# Mutations at the interface of a nanobody and a DUF1841 family protein

## Sequences and site

Target, a DUF1841 family protein from Fodinibius (possibly one domain of it): MSNVNPNIAIMITSYNPLQPPDPEEWIALDESERIELVLAYHTQSESDIPNVYLHSTIHAVVEYQIAEGEKYPVKETLERLMQEGLDRHEAIHAIGSILIKYLWEVGSETNDAGDFTNDYFEEVSQLTAQKWFDEFG

Starting binder, a 118-residue nanobody (VHH): QVQLVQSGGGLVQAGGSLRLSCAASVRNAVVALMGWYRQAPGKQRELVADIFIDGITNYADSGKGRFTISRDNAKNTVYLQMNRLKPEDTAVYYCHALIVRGVIYRAWGQGTQVTVSS

Here is the predicted structure of the unmutated complex.
Amino acid sequence: MSNVNPNIAIMITSYNPLQPPDPEEWIALDESERIELVLAYHTQSESDIPNVYLHSTIHAVVEYQIAEGEKYPVKETLERLMQEGLDRHEAIHAIGSILIKYLWEVGSETNDAGDFTNDYFEEVSQLTAQKWFDEFG
Amino acid sequence: QVQLVQSGGGLVQAGGSLRLSCAASVRNAVVALMGWYRQAPGKQRELVADIFIDGITNYADSGKGRFTISRDNAKNTVYLQMNRLKPEDTAVYYCHALIVRGVIYRAWGQGTQVTVSS
Repeated sequence: MSNVNPNIAIMITSYNPLQPPDPEEWIALDESERIELVLAYHTQSESDIPNVYLHSTIHAVVEYQIAEGEKYPVKETLERLMQEGLDRHEAIHAIGSILIKYLWEVGSETNDAGDFTNDYFEEVSQLTAQKWFDEFG
Repeated sequence: QVQLVQSGGGLVQAGGSLRLSCAASVRNAVVALMGWYRQAPGKQRELVADIFIDGITNYADSGKGRFTISRDNAKNTVYLQMNRLKPEDTAVYYCHALIVRGVIYRAWGQGTQVTVSS
């Protein structure tokens, strides 16, 4: 333990989806910093991802929502998915697939009708490991 | 909280070119999608082009082959290069973005007039 000085900021230096980041430190990062940390993981560990920037961006956003705790239903869903048999990385992927779906749907619309935020979180709150395997597995 | 600031536009002769820019001022948010809509007098607002953060693009038929969308993710800025402009391209062009900061919402720029004279 090389950094115990209370006057030195504790900074996240690497990201591994199997090891949750400190929530307060994760929230304190800029959006670009969170994305860069996740990108570094994926470029080293999963180099055959077709769109590594989008993938890493979605992971970083889901991690942010997890770090906010009870503010969103995302942490609760993550924990439930892991109890149902997914590892942490797989559970983040499952939640991220819902986020991508709503971003595509909103981006494809020609008008601004509706509030997709509530629909995204509602679908996340209903997600189960079985639904994930049935629909995406 | 999020502002989309547009630049570019103006008056150009038919056959000419214009480049529109739009920058998103964000902190602790993701600009997942950026793009352009336009609205001509008496018509509904219509998509021109959009681009995801990963570079995947979507173009409306009206500008396909003449318009090119691109983005600089480091600056959260989107560009629309419009070539071989026609009088029917005359419209107010609106930048739009899909922002993720815990929630998903859409933001709009102030609009910029593009006028193509014959």

The site was largely helical, with loops including target Asn51, Tyr72 and Glu109 to Phe116. The binder's CDR1 reached from target Asp30 to Gly107, CDR2 lay near Asn51, Leu54 and Trp104, and CDR3 spanned Val61, Gln65 and the stretch from Leu99 to Phe121.

All structures and binding effects described here were computed, not measured. Each variant was compared with the parent sequence, the best design up to that point. Mutations refer to the binder, which is numbered sequentially rather than by an antibody scheme.

## CDR3 and the neighboring loops

Variant V31Y/R106D showed a loss in predicted affinity. In CDR3, binder Arg106 had packed against target Val106 and hydrogen-bonded to its backbone, whereas Val31 in CDR1 had no stable contact. The variant could not be placed reliably. Aspartate is shorter than arginine and cannot donate such a bond, although the bulky tyrosine may also have interfered.

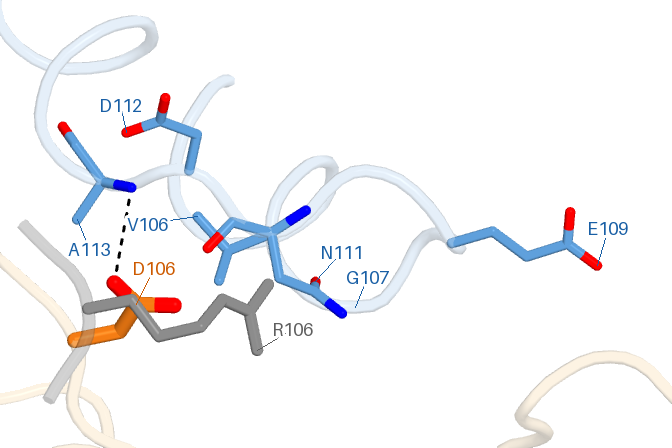
R106D is shown near target Val106, Gly107 and Glu109, with the old side chain in gray, the new one in orange and target residues in blue. Only one of the repeated predictions is pictured each time, with dashes for its possible hydrogen bonds; the text counts only contacts that most of the models share.

The CDR3 pair L98Q/I104T seemed to hurt binding in the model. Binder Leu98 had rested on target Val106, and binder Ile104 on target Leu99 and Leu103, with a backbone hydrogen bond to Thr117. No dependable pose emerged. Both replacements were more polar and probably suited this hydrophobic surface less well.

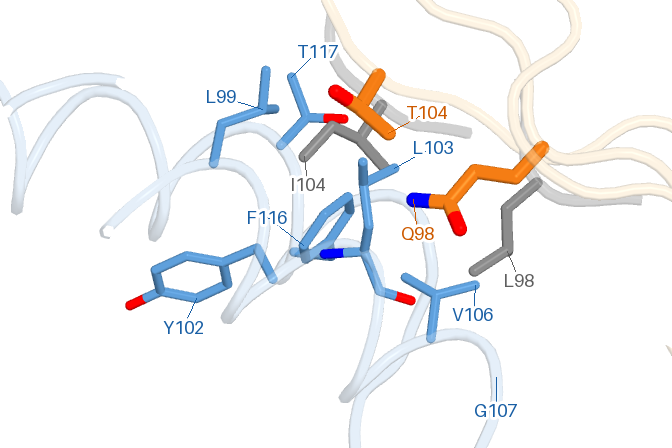
I104T and L98Q are shown with target Leu99, Leu103, Val106 and Thr117.

I53V/I104V was expected to leave the complex about as stable, and the parent sequence was kept. The pose shifted: binder position 53 in CDR2 moved from target Leu54 to Tyr53, while binder Val104 touched target Val61 and Leu103 without the bond to Thr117. Elsewhere, the binder gained packing on target Trp104 and Asn51 but lost its Asn51 hydrogen bond and its Leu98 contact with target Val106. These changes apparently balanced out.

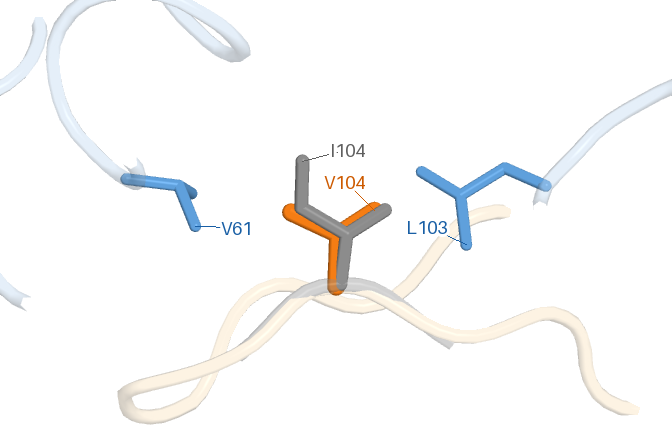
I104V is shown with target Val61 and Leu103, with the old binder laid onto the new pose.

With I53H and V100W introduced, predicted affinity fell. Binder Ile53 had packed against target Leu54, and binder Val100 in CDR3 against target Val61. The variant's placement was uncertain. A polar histidine or a much larger tryptophan could have disturbed these aliphatic contacts.

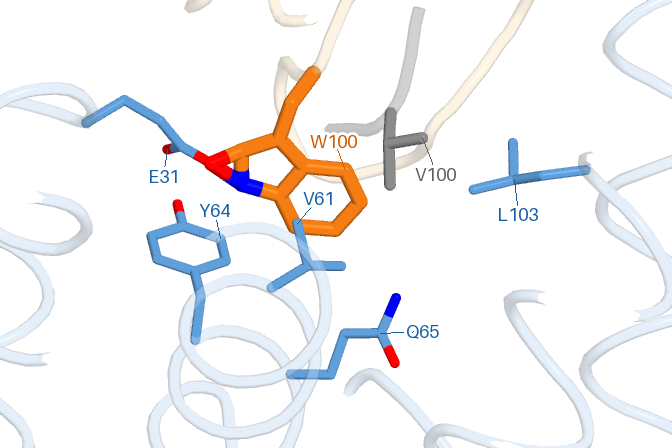
V100W is shown among target Glu31, Val61, Tyr64, Gln65 and Leu103.

## CDR1 and its contacts

Variant R27Y/V30K registered a loss in computed affinity and gave no reliable pose. Binder Arg27 had formed a salt bridge with target Asp30, and binder Val30 had sat against target Ile35, Thr57 and Val61. The mutations removed the charge from the salt bridge and put one at a mostly nonpolar patch, and either could have been responsible.

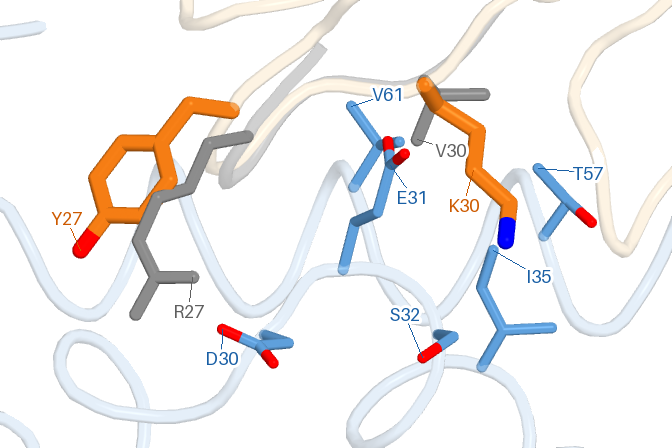
V30K and R27Y are shown near target Asp30, Ile35, Thr57 and Val61, with the variant laid onto the earlier design's pose.

L33V/I104V seemed to matter little for modelled binding, so the starting design remained the parent sequence. Binder Leu33 had touched target Gly107, but Val33 made no lasting contact. Binder Val104 kept target Leu103 and gained Phe116, while losing Leu99 and the bond to Thr117. Valine again appeared tolerable at position 104, perhaps because it stayed on hydrophobic surface.

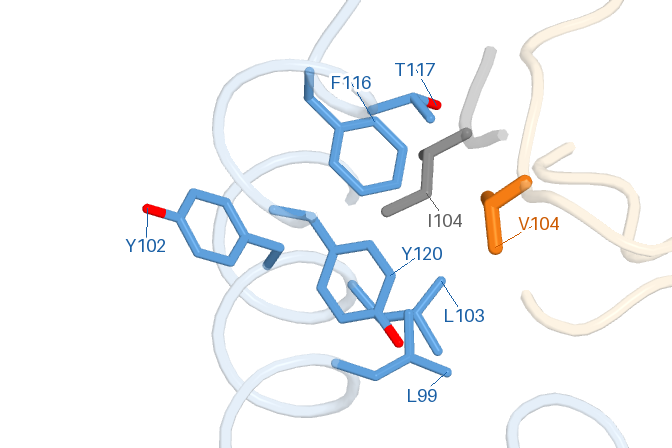
I104V is shown with target Leu99, Leu103, Phe116 and Thr117.

## The middle of CDR3

R101G/I104M was expected to strengthen the complex greatly and became the parent sequence. Binder Arg101 had no stable contact, whereas the Gly101 backbone hydrogen-bonded to target Gln65. Binder Met104 exchanged target Leu99 and Leu103 for Phe116, Thr117, Tyr120 and Phe121, and its main chain paired with that of Phe116 and Thr117.

Glycine's flexibility may have let the loop settle, and methionine's long, unbranched side chain is well suited to aromatic surroundings, but the two effects were not separated. In addition, binder Asn28 gained a hydrogen bond to target Arg34 and packing on Tyr64, and binder Tyr105 met target Asp115.

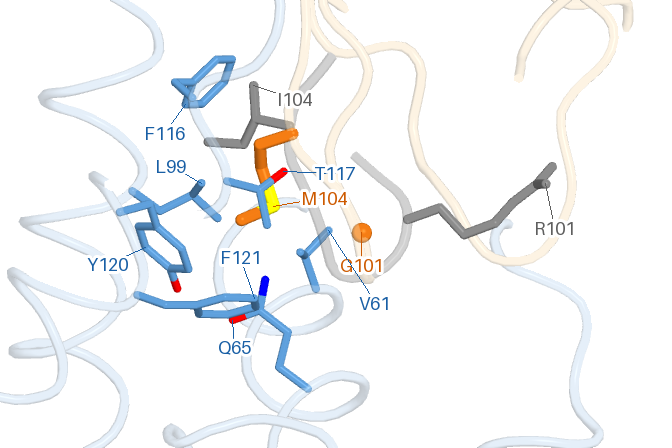
I104M and R101G are shown with target Gln65, Phe116, Thr117, Tyr120 and Phe121.

With L33D and G102R introduced, predicted affinity fell sharply. Binder Leu33 had only grazed target Gly107, and binder Gly102 had lain loosely near target Tyr64, Tyr72, Thr117 and Phe121. The variant had no trustworthy pose. Such light contacts did not explain the size of the loss, although burying either new charge could have been costly.

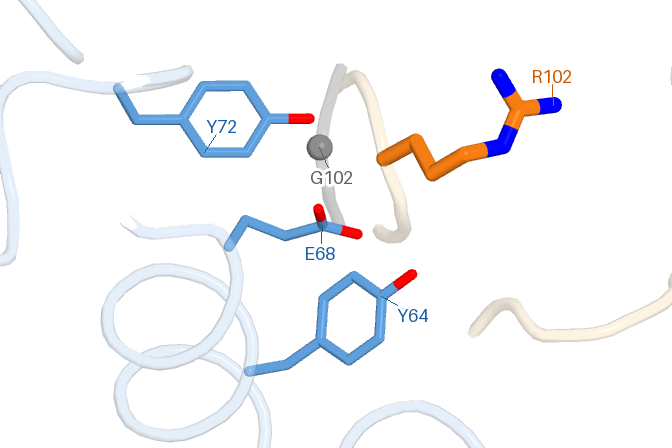
G102R is shown beside target Tyr64, Glu68 and Tyr72.

Variant G101D/R106Y showed a large loss in predicted affinity. Binder Asp101 lacked the bond to target Gln65 and only brushed Glu31, a like charge. Binder Arg106 had hydrogen-bonded to the backbone of target Val106, Glu109 and Gly114, whereas Tyr106 merely packed on target Leu103, Val106 and Gly107.

The pose shifted, and binder Asn28 lost its contacts with target Arg34 and Tyr64. Binder Val30 traded target Thr57 for Ser32 and Ile35, and binder Phe52 reached target Leu54. The new packing apparently did not compensate for the missing hydrogen bonds.

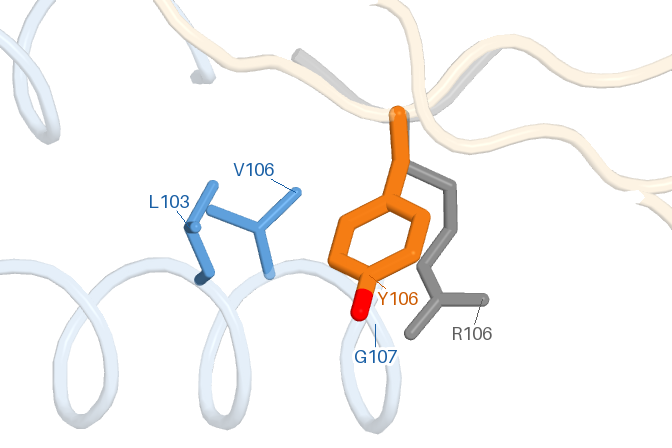
R106Y is shown with target Leu103, Val106 and Gly107, with the old binder laid onto the new pose.

L33V/G102L seemed to help binding in the model and was carried forward. Binder Val33 gave up the faint contact with target Gly107, while binder Leu102 packed against target Tyr64, Gln65, Glu68 and Tyr72. Leucine plausibly filled space that glycine had left empty, though it was not tested alone.

Binder Tyr37, in the framework, also gained a hydrogen bond to the target Gly107 backbone, and binder Phe52 and Met104 picked up target Leu54 and Leu99, respectively. Binder Asn28 lost its hold on target Arg34 and Tyr64, and binder Asp54 lost its bond to target Asn51.

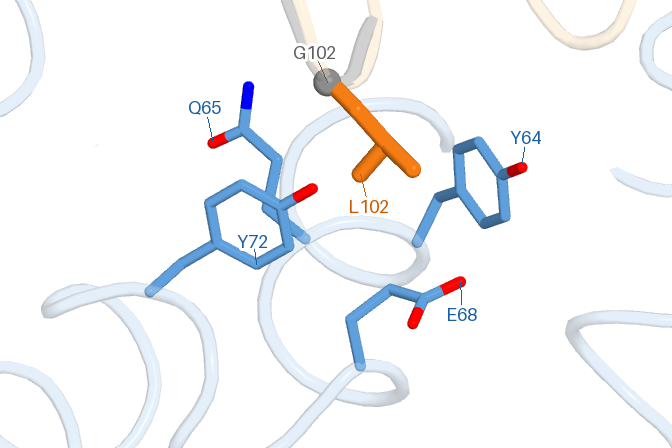
G102L is shown with target Tyr64, Gln65, Glu68 and Tyr72.

## CDR2 beside target Asn51

D54E/G101A was expected to weaken the complex greatly. Binder Asp54 had packed against target Leu54, and binder Gly101 had supplied the backbone bond to target Gln65. The variant could not be positioned with confidence. The longer glutamate may have fitted poorly, or CDR3 may have needed a backbone shape that only glycine adopts easily.

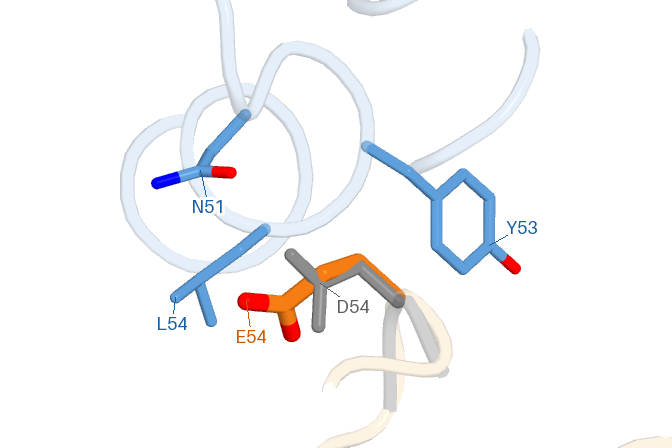
D54E is shown near target Asn51, Tyr53 and Leu54, with the variant laid onto the earlier design's pose.

With A29S and D54G introduced, predicted affinity rose, and this variant became the parent sequence. In CDR1, binder Ser29 skimmed target Glu31 just as alanine had. Binder Gly54 replaced packing on target Leu54 with a backbone hydrogen bond to Asn51, while binder Met104 lost target Leu99. Removing the acidic side chain may have eased the approach of CDR2, although a contribution from serine could not be excluded.

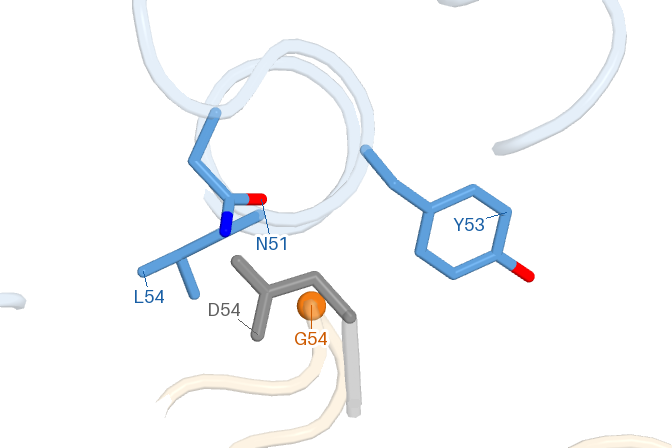
D54G is shown with target Asn51, Tyr53 and Leu54.

## CDR1 and the hydrophobic contacts of CDR3

Variant R27P/L98I showed essentially no change in computed affinity and was not adopted. Binder Arg27 no longer had a stable contact in the parent sequence, and proline made none either. At binder position 98, isoleucine kept target Leu103 and exchanged Val106 for Phe116, apparently an even trade of hydrophobic contacts.

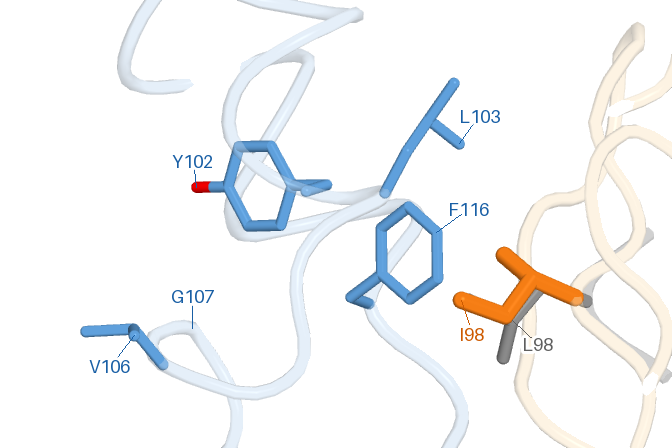
L98I is shown with target Leu103, Val106 and Phe116.

N28T/M104N seemed to hurt modelled binding severely. Binder Asn28 had lightly touched target Glu31 and Tyr64, and Thr28 formed a backbone hydrogen bond to target Arg34. Binder Asn104 retained the main-chain pairing and the contact with target Phe116, but no longer packed on Thr117, Tyr120 or Phe121. This suggested that backbone bonds could not make up for a short, polar side chain among aromatic rings, though the threonine's role was not isolated.

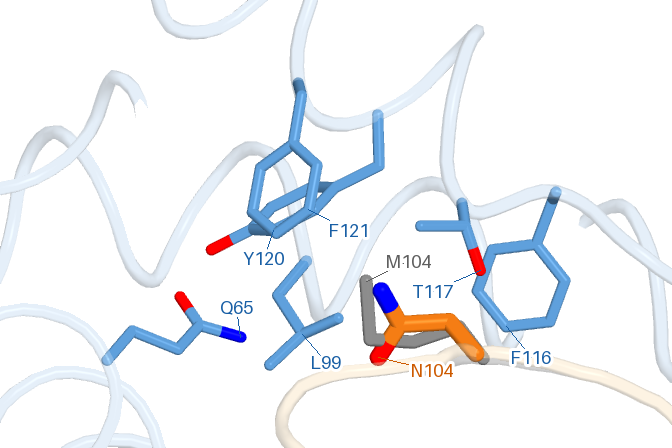
M104N is shown with target Phe116, Thr117, Tyr120 and Phe121.

L102G/M104L was expected to weaken the complex. Returning binder position 102 to glycine reduced its packing on target Tyr64, Gln65, Glu68 and Tyr72 to glancing contacts. Binder Leu104 kept the backbone bonds and target Phe116 and Tyr120, but swapped packing on Thr117 and Phe121 for Leu99 and Tyr102. The result was consistent with a benefit from binder Leu102, but the loss of methionine may also have counted.

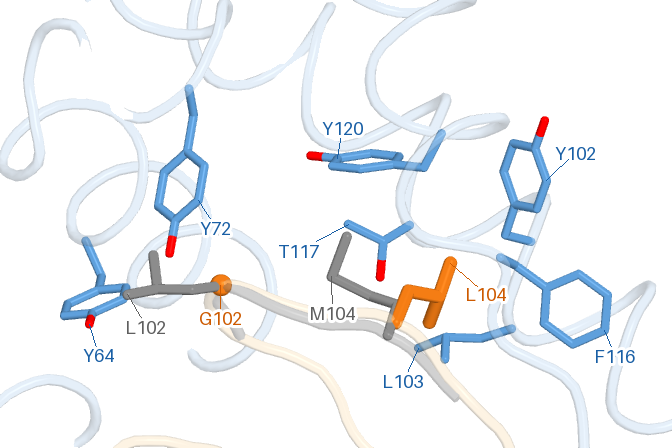
M104L and L102G are shown with target Tyr64, Tyr72, Tyr102, Phe116 and Tyr120.

## The resulting interface

The best design carried A29S, L33V, D54G, R101G, G102L and I104M. Its interface was modelled with confidence, and it was predicted to bind far better than the starting design.

Final sequence: QVQLVQSGGGLVQAGGSLRLSCAASVRNSVVAVMGWYRQAPGKQRELVADIFIGGITNYADSGKGRFTISRDNAKNTVYLQMNRLKPEDTAVYYCHALIVGLVMYRAWGQGTQVTVSS

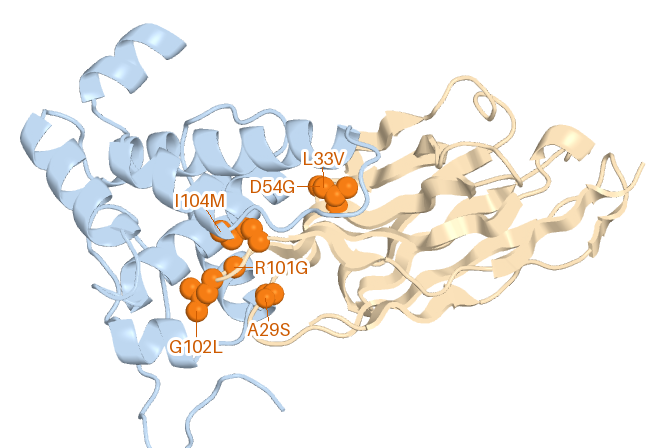
The final complex is shown with the target in pale blue, the binder in pale orange and the side chains that differ from the start as orange spheres.

The predictions favored an interface carried mainly by CDR3. Its preferred features were a long hydrophobic residue at binder position 104, against target Phe116, Tyr120 and Phe121, and leucine at 102, against target Tyr64 and Tyr72. Glycine at binder 101 offered its backbone to target Gln65, and arginine at binder 106 bonded to the target backbone at Glu109, Asn111 and Gly114. Aliphatic residues at binder 98 and 100 covered target Val61, Leu99, Leu103 and Val106.

Outside CDR3, the models favored glycine at binder 54 beside target Asn51. They retained binder Val30 on target Val61, binder Phe52, Ile53 and Ile56 across target Leu54 and Trp104, and binder Tyr37 near target Gly107 to Thr110.

Because mutations came in pairs, the substitutions to avoid were less certain individually. The predictions disfavored variants with polar residues at binder 53, 98 or 104, new charges at 30, 33 or 102, tryptophan at 100, glutamate at 54, or a replacement for Gly101 or Arg106.